Side-chain changes in a minibinder against holo-[acyl-carrier-protein] synthase

The target was a holo-[acyl-carrier-protein] synthase from Planctomycetota, an enzyme of the family that attaches phosphopantetheine to acyl carrier proteins. The site lay mainly on its strands, where hydrophobic side chains were interspersed with polar ones, and extended into neighbouring loops.

Target sequence: MFFLQSFRGVKVYIGIDLVEVGRIRDLFTRHESFLGRIYTPKEVEYSLSKRNKFEHLAARFAIKEAVVKALGTGMKWTDIELLNDPSGRPYLKLHGRAKELANEKGIHTWDVSITHTKEHAVGQVLLMPGISSR

Starting binder sequence: ETLEELLEDNPDKADEVFRKIKESAQNFSRQLARFLRQGGGSEEELRAEIQRMTREFRRDLFRDIKRLLAQ

Computed backbone of the complex, before any changes:
């Protein structure tokens, strides 16, 4: 579910994705390389430290999907990193091709929100040129 | 008529518009969280309602931005 704009100019994206927690659990259980292919080491460490680890993994997956839909293909899943500050607030970091695609689209500011239950995770990402940023 | 076109016509208000967008997106995030926590429904029903909420949010946000630019 995505809010897309325009060509050749300032772009604002608001992306939202819903992910089943059970889907992530199944992938984790069935595929030894799943975590390393999708998540950074820091994302794995944070998520596996939690009692509800699959909810945290699902939330990160939802954010990664939302960014890919907004910016396009050709990036690695690990180019999209959802971290937590000391207060526990999530923030998004873009690397490599994801960062290049954001720059090409004039996107310099991003914000994220996540919510999850035992069954679902919802991720929201805001990508825009920036407030007072240059 | 797009957000990009509105900002091109009003470059001096860009920071105010982006601040409004961020605030509105944060409010919408709380609305989504509340909705998801109510529980119930199939995944298909949840996706459909989130899509409806998102369309309404986009429409309202665009209207609010146009009002802000008309000041």
């Amino acid at each position: 579910m995505f809010f897309l704009q325009s060509f050749r100019g300032v772009k604002v994206y608001i992306g939202i994705d819903l992910v089943e927690v059970g889907r992530i659990r199944d992938l984790f259980t069935r595929h030894e390389s799943f975590l390393g292919r999708i998540y950074t080491p820091k994302e794995v460490e944070y998520s596996l430290s939690k009692r509800n680890k699959f909810e945290h993994l699902a939330a990160r997956f939802a954010i990664k999907e939302a960014v890919v839909k907004a910016l396009g293909t050709g990036m690695k899943w690990t180019d999209i990193e959802l971290l937590n500050d000391p207060s526990g607030r999530p923030y998004l970091k873009l690397h490599g091709r994801a960062k290049e695609l954001a720059n090409e689209k004039g996107i310099h500011t991003w914000d994220v929100s996540i919510t999850h239950t035992k069954e679902h995770a919802v991720g929201q990402v805001l990508l825009m040129p920036g407030i007072s940023s240059r | 008529e797009t957000l990009e076109e509105l900002l091109e016509d009003n470059p001096d208000k860009a920071d105010e518009v982006f601040r409004k967008i961020k605030e509105s997106a944060q409010n919408f995030s709380r609305q989504l969280a509340r909705f998801l926590r109510q529980g119930g429904g199939s995944e298909e029903e949840l996706r459909a309602e989130i899509q409806r909420m998102t369309r309404e949010f986009r429409r309202d946000l665009f209207r609010d931005i146009k009002r802000l630019l008309a000041q």

The binder had 71 residues in three helices and met the target chiefly through helices 2 and 3. Each variant was made from, and compared with, the best design so far, termed the incumbent, and its changes were carried forward only if it replaced that design. All structures and all effects of sequence changes were computed rather than measured.

Benchmarked against the starting design, the F18L/I21N variant ranked lower for predicted binding. On helix 2, F18 had rested against target V10, V12, M128, P129 and I131, and I21 against target V12 and L126. The variant could not be placed reliably on the target. A smaller side chain at one position and a polar one at the other probably covered this hydrophobic patch less well, although their effects could not be separated.

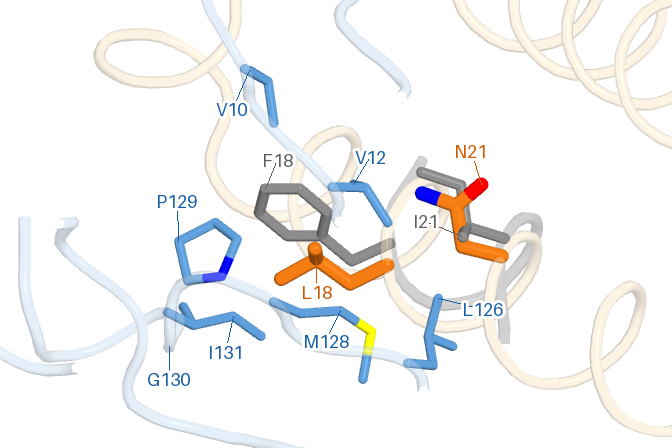
F18L/I21N is shown with old side chains in gray, new ones in orange, and target residues, including V12, L126, M128 and I131, in blue. The close-ups each come from a single predicted structure, whose polar contacts are dashed; the discussion ignores those that don't recur across predictions.

Predicted binding to the target was impaired under S29L. The serine, on helix 2, had formed a hydrogen bond with target S113, and no dependable arrangement of the complex emerged with leucine. Leucine lacks a hydroxyl and is considerably larger, so it may have fitted poorly against this polar part of the strand.

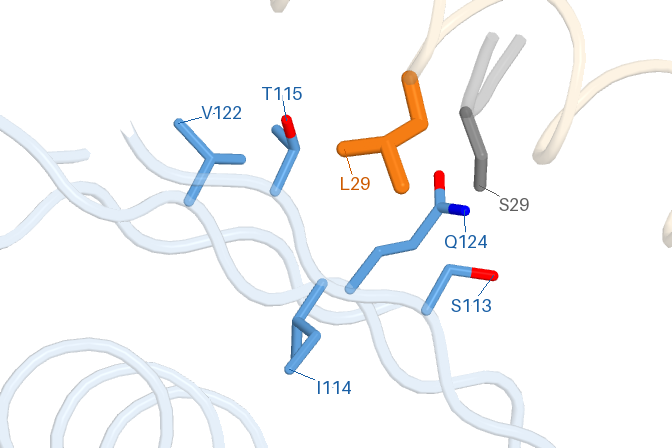
S29L is shown near target S113, T115, V122 and Q124.

R47F rendered the modelled binder less sticky toward the target. On helix 3, R47 had lain against target L18 and hydrogen-bonded to its backbone. The variant's placement was uncertain, but a rigid, nonpolar ring was plausibly a poor substitute for a flexible chain with a polar tip.

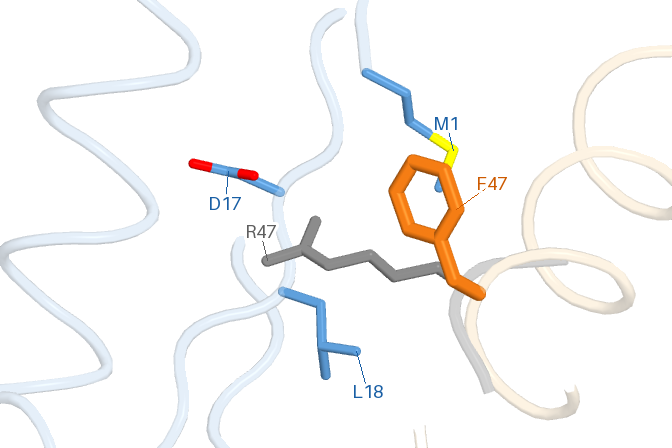
R47F is shown beside target M1, D17 and L18.

Compared with the incumbent, F18V/A33N ranked lower for predicted binding. Valine shortened the side chain that had reached across target V10, V12, M128, P129 and I131, while asparagine added polar bulk where A33, also on helix 2, had met target T115. Either change could have been responsible, and the modelled complex was too uncertain to distinguish them.

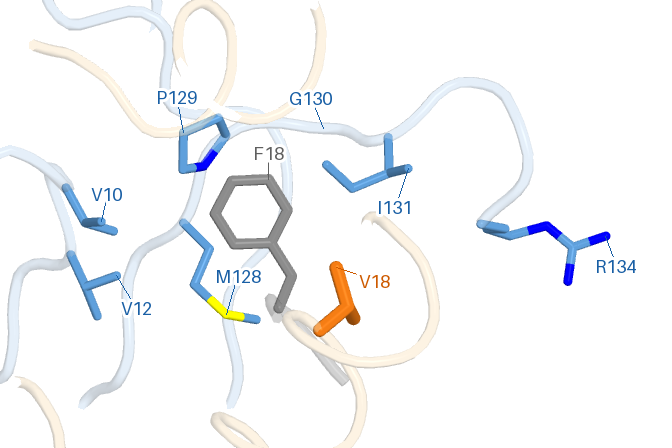
F18V is shown among target V10, V12, M128, P129 and I131.

Predicted binding was preserved under E4I, and the incumbent stayed. On helix 1, E4 had touched target G9 and V10, whereas isoleucine lay against target F7 and R8. Binder F18 also lost contact with target M128, so the change seemed to exchange contacts without a net gain.

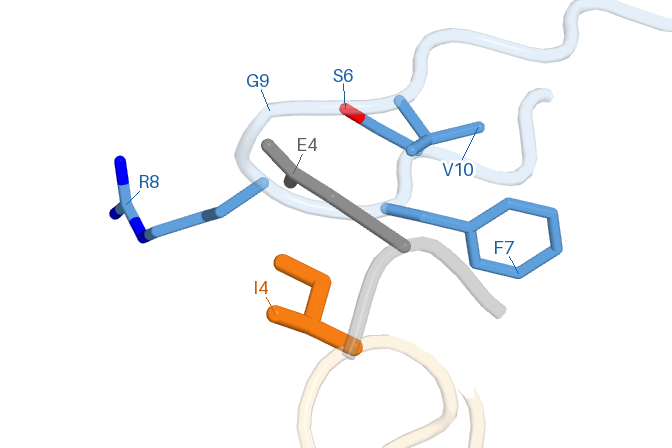
E4I is shown along target F7, R8, G9 and V10.

I50S was predicted to make the binder less sticky. The isoleucine, on helix 3, had contacted target M1 and L18, and the serine variant had no well-defined bound position. A small polar side chain probably left this hydrophobic surface poorly covered.

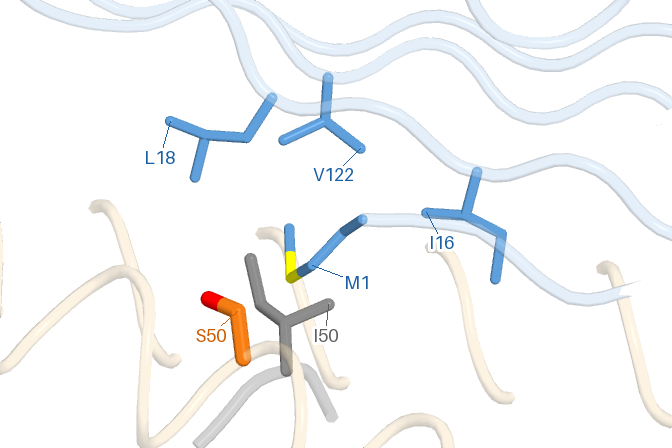
I50S is shown with target M1, I16, L18 and V122.

Set against the incumbent, E4D ranked about equally for predicted binding and was not kept. The shorter acid only grazed target R8, G9 and V10, while binder F18 lost contact with target V10 and binder L36 with target T115. Together with E4I, this suggested that little depended on the side chain at position 4.

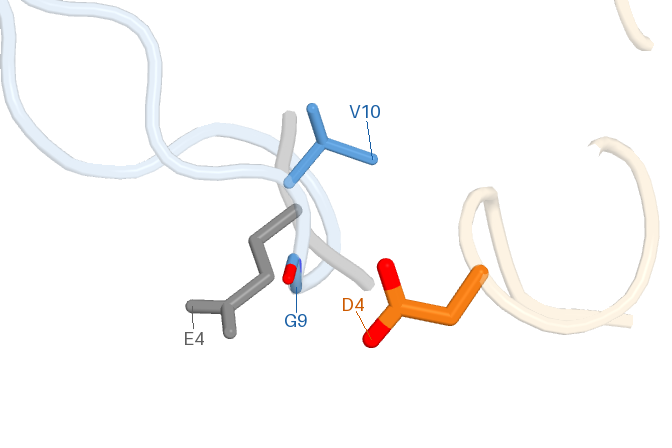
E4D is shown near target G9 and V10, with the old binder laid onto the new pose.

Under F18M/L46H, computed binding was impaired. Methionine replaced the ring at the hydrophobic patch around target V12 and M128, and histidine replaced a helix 3 leucine that had leaned on target H120. The new contacts could not be established. Every replacement of F18 had now fared worse, which suggested a preference for the ring, although each had come with a second change.

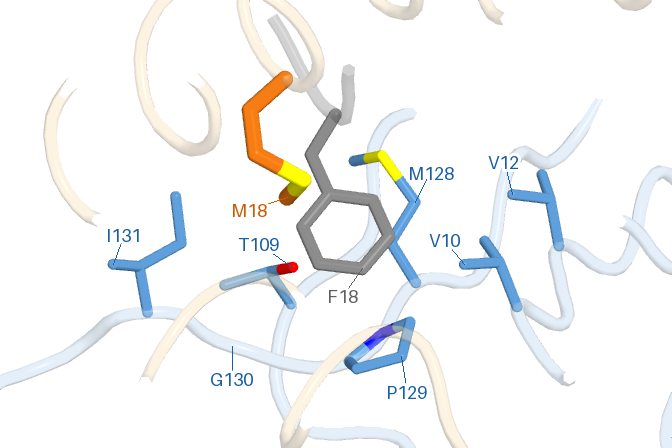
F18M is shown among target V10, V12, M128 and I131.

L46F/R58M left the modelled binder less sticky. Both positions lay on helix 3, where L46 had contacted target H120 and R58 had only brushed target F3. No reliable complex was obtained. As with histidine, a ring at position 46 may have fitted less well than leucine, but an effect of losing the arginine could not be excluded.

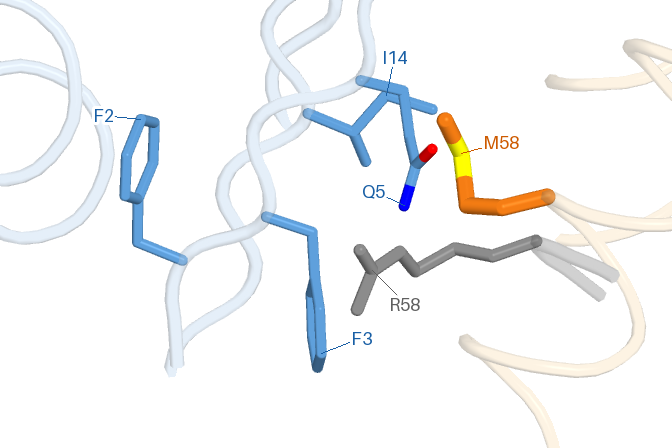
R58M is shown near target F2, F3, Q5 and I14.

Benchmarked against the incumbent, K22R/L36Y ranked lower for predicted binding. On helix 2, K22 had lain across target L126 and M128, and L36 had sat among target T115, T117, H120 and V122. The variant could not be positioned with confidence. Tyrosine may have been too bulky for that space, although the arginine was not tested alone.

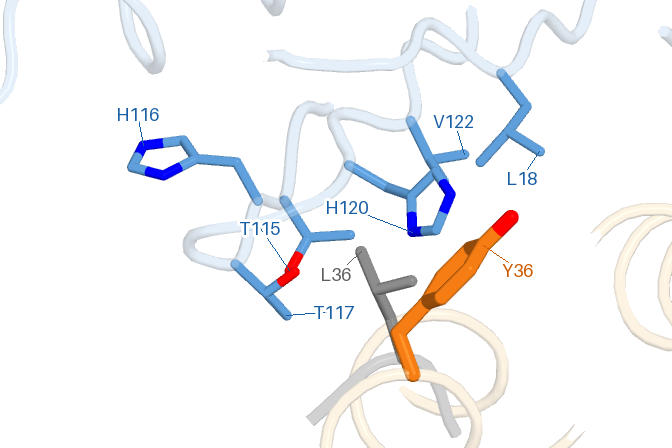
L36Y is shown among target T115, T117, H120 and V122.

Predicted binding improved under A25S, and this variant became the incumbent. The alanine, on helix 2, had hydrogen-bonded to target Q124 through its backbone. Serine kept that bond and added one from its hydroxyl to the same glutamine. This polar contact, gained with little extra bulk, apparently outweighed the loss of contact between binder F18 and target V10.

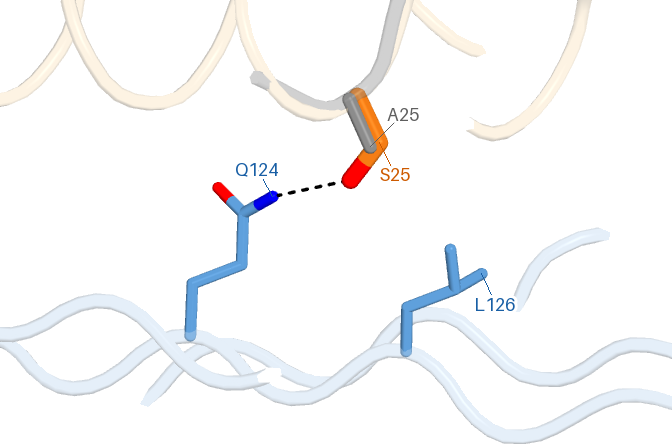
A25S is shown beside target Q124 and L126.

R37K made the modelled binder no more or less sticky and was not retained. The helix 2 arginine had only skimmed target T115 and T117, and lysine made similarly slight contact with those residues and H116. Exchanging one long, positive side chain for another seemed to matter little at so loose a contact.

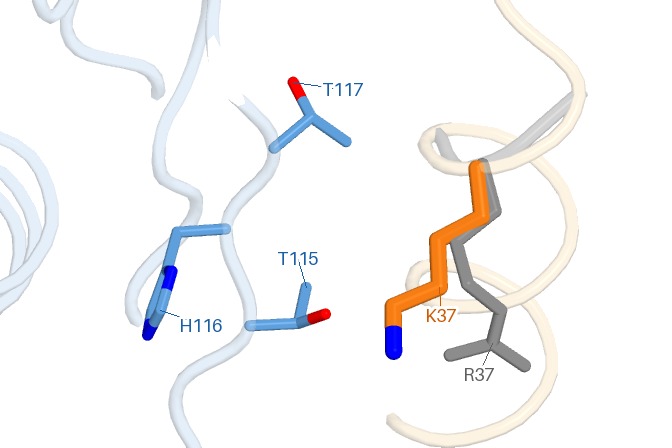
R37K is shown near target T115, H116 and T117.

Relative to the incumbent, R47W/R58F ranked lower for predicted binding. In the incumbent, R47 lay against target M1, F2 and L18 and hydrogen-bonded to the M1 backbone, while R58 touched target F7 and bonded to the backbone of target S6. The variant's bound position was unresolved. Despite the hydrophobic neighbours, large rings may have been unable to reproduce the arginines' flexible reach and polar contacts.

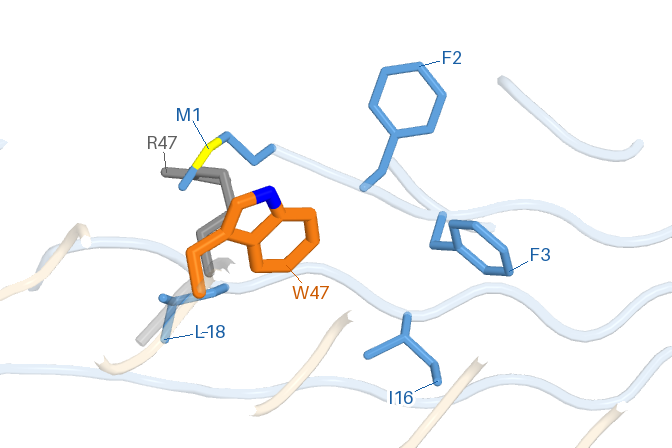
R47W is shown with target M1, F2, F3 and L18.

Binding was predicted to be impaired under A33K. The alanine's methyl group had sat against target T115, and the lysine variant yielded no trustworthy complex. Taken with the earlier variant containing A33N, this suggested that helix 2 approached the strand too closely here to accept a larger, polar residue.

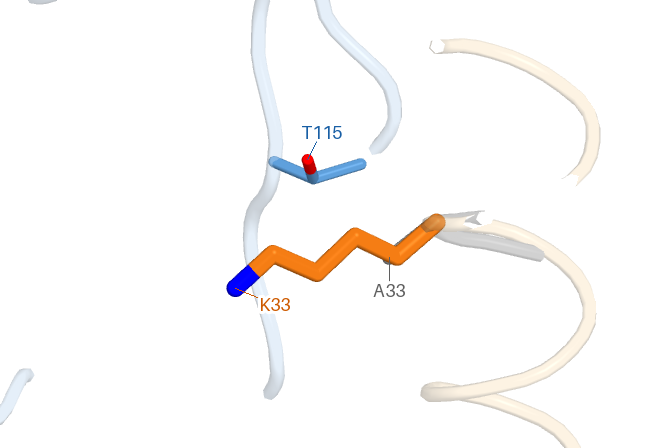
A33K is shown next to target T115.

D15E/E43S rendered the modelled binder far stickier, and both changes joined A25S in the incumbent. On helix 3, E43 had placed a negative charge close to target E20. Serine instead nestled against target E20 and H120 and hydrogen-bonded to both. On helix 2, D15 had touched target I131, whereas E15 made no persistent contact in this variant. Replacing charge repulsion with hydrogen bonds was the likelier explanation, although neither change was tested alone.

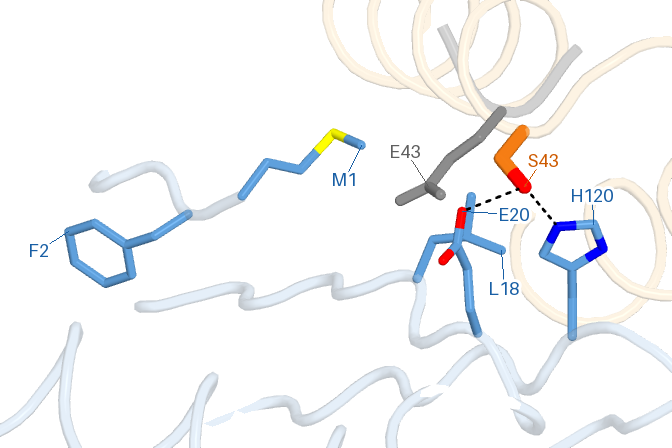
E43S is shown near target L18, E20 and H120.

Benchmarked against this incumbent, K22L/L36V ranked higher for predicted binding, and both changes were carried forward. K22 had contacted target M128, whereas leucine lay against target D111 and L126. Valine kept the contacts of L36 with target T115 and V122 but gave up T117. Elsewhere, binder L32 gained contact with target V122 and binder L46 with target L18. The shorter side chains may have let the helices settle closer to the strands, though the gain could be assigned only to the pair.

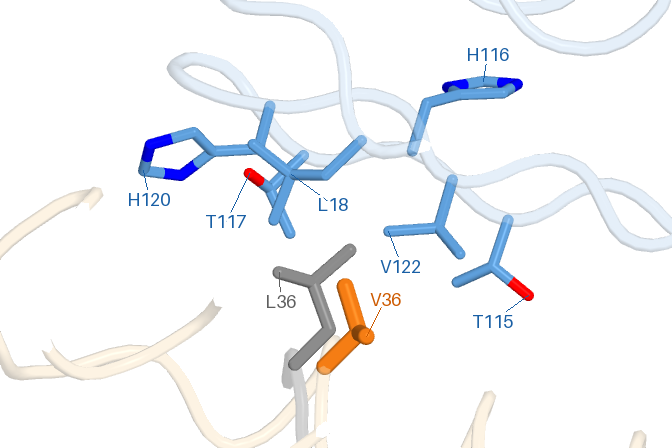
L36V is shown among target T115, T117, H120 and V122.

Computed binding was impaired under S29E/R47V. By this stage S29 only grazed target S113 and Q124. Glutamate made fuller contact with both but brought its charge close to target D111. Valine kept the contact of R47 with target L18 and added target F2. Repulsion from D111, loss of the arginine, or both may have outweighed the added packing, in keeping with the earlier results for S29L and R47F.

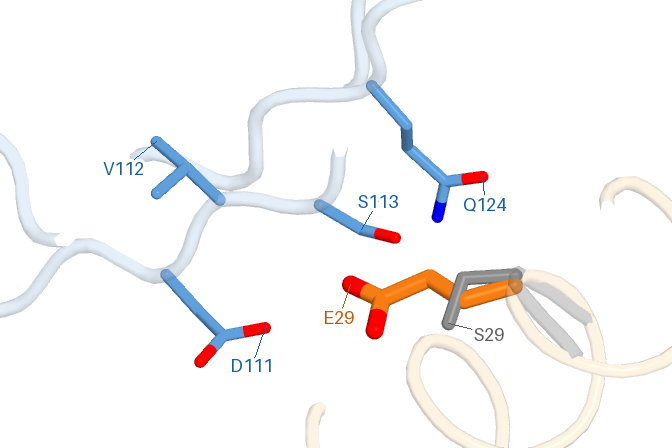
S29E is shown beside target D111, S113 and Q124.

T2D/Q51A left the modelled binder about as sticky as before and was not adopted. Neither threonine nor aspartate at loop position 2 engaged the target steadily. On helix 3, alanine removed a glancing contact between Q51 and target M1, and binder L32 also lost contact with target I16. Both changed positions appeared peripheral to the interface.

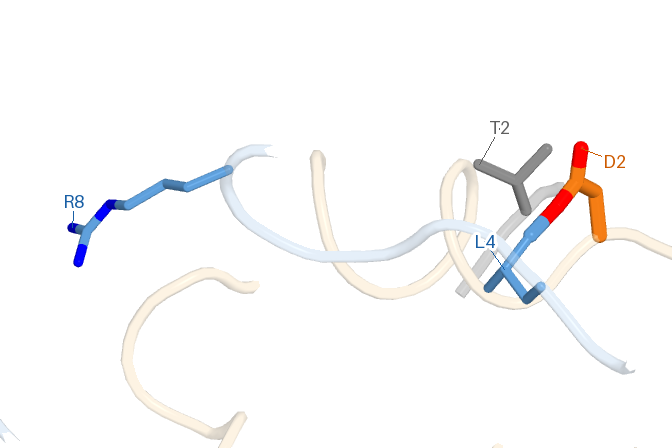
T2D is shown with target L4 and R8.

Compared with the incumbent, L3I/Q51R ranked about equally for predicted binding, and the incumbent stood. On helix 1, L3 had rested on target V10, while Q51 had scarcely reached target M1. Neither replacement held a lasting contact, which suggested that these interactions were dispensable.

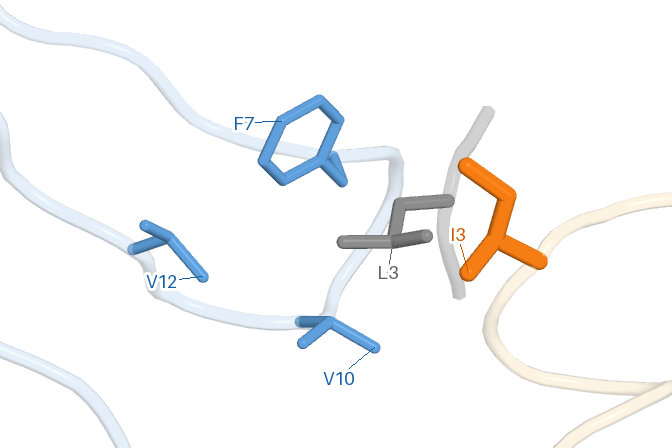
L3I is shown with target F7, V10 and V12.

The best design overall carried D15E/K22L/A25S/L36V/E43S. It ranked far above the starting design for predicted binding, and its interface was modelled with confidence.

Final binder sequence: ETLEELLEDNPDKAEEVFRKILESSQNFSRQLARFVRQGGGSSEELRAEIQRMTREFRRDLFRDIKRLLAQ

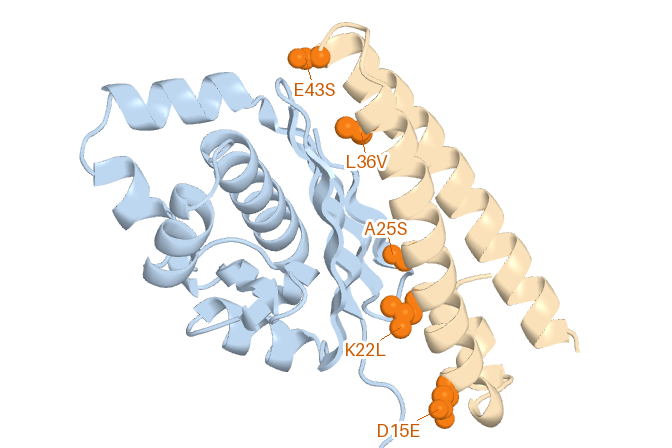
The final complex is shown with the target in pale blue, the binder in pale orange, and side chains that differ from the start as orange spheres.

Taken together, the predictions favoured a binder that covered the target's hydrophobic strands with helices 2 and 3. At one end, an aromatic F18 and aliphatic I21 and L22 covered the patch formed by target V12, L126, M128, P129 and I131. Binder F28, L32 and T54 met target I16, F57 met target I14, and F62 met target F7, although these positions were never varied. Toward the other end, moderately sized aliphatic residues were favoured, with V36 against target T115 and V122 and L46 against target L18 and H120. Isoleucine was preferred to serine at binder position 50, though it made no clear target contact in the final model, and arginine was preferred at position 47.

Opposite the target's polar residues, the predictions favoured small side chains: serine at binder position 25 to bond with Q124, serine at 43 to bond with E20 and H120, serine at 29 near S113, and alanine at 33 against T115. They disfavoured acids near target E20 or D111, added bulk at binder positions 29 and 33, rings at 36, 46 and 47, and polar replacements at 21 and 50. Several of these preferences, including those at 18, 21, 22, 36, 43 and 46, rested on paired changes and were correspondingly less certain. The changes tried at binder positions 2, 3, 4, 37 and 51 made little predicted difference.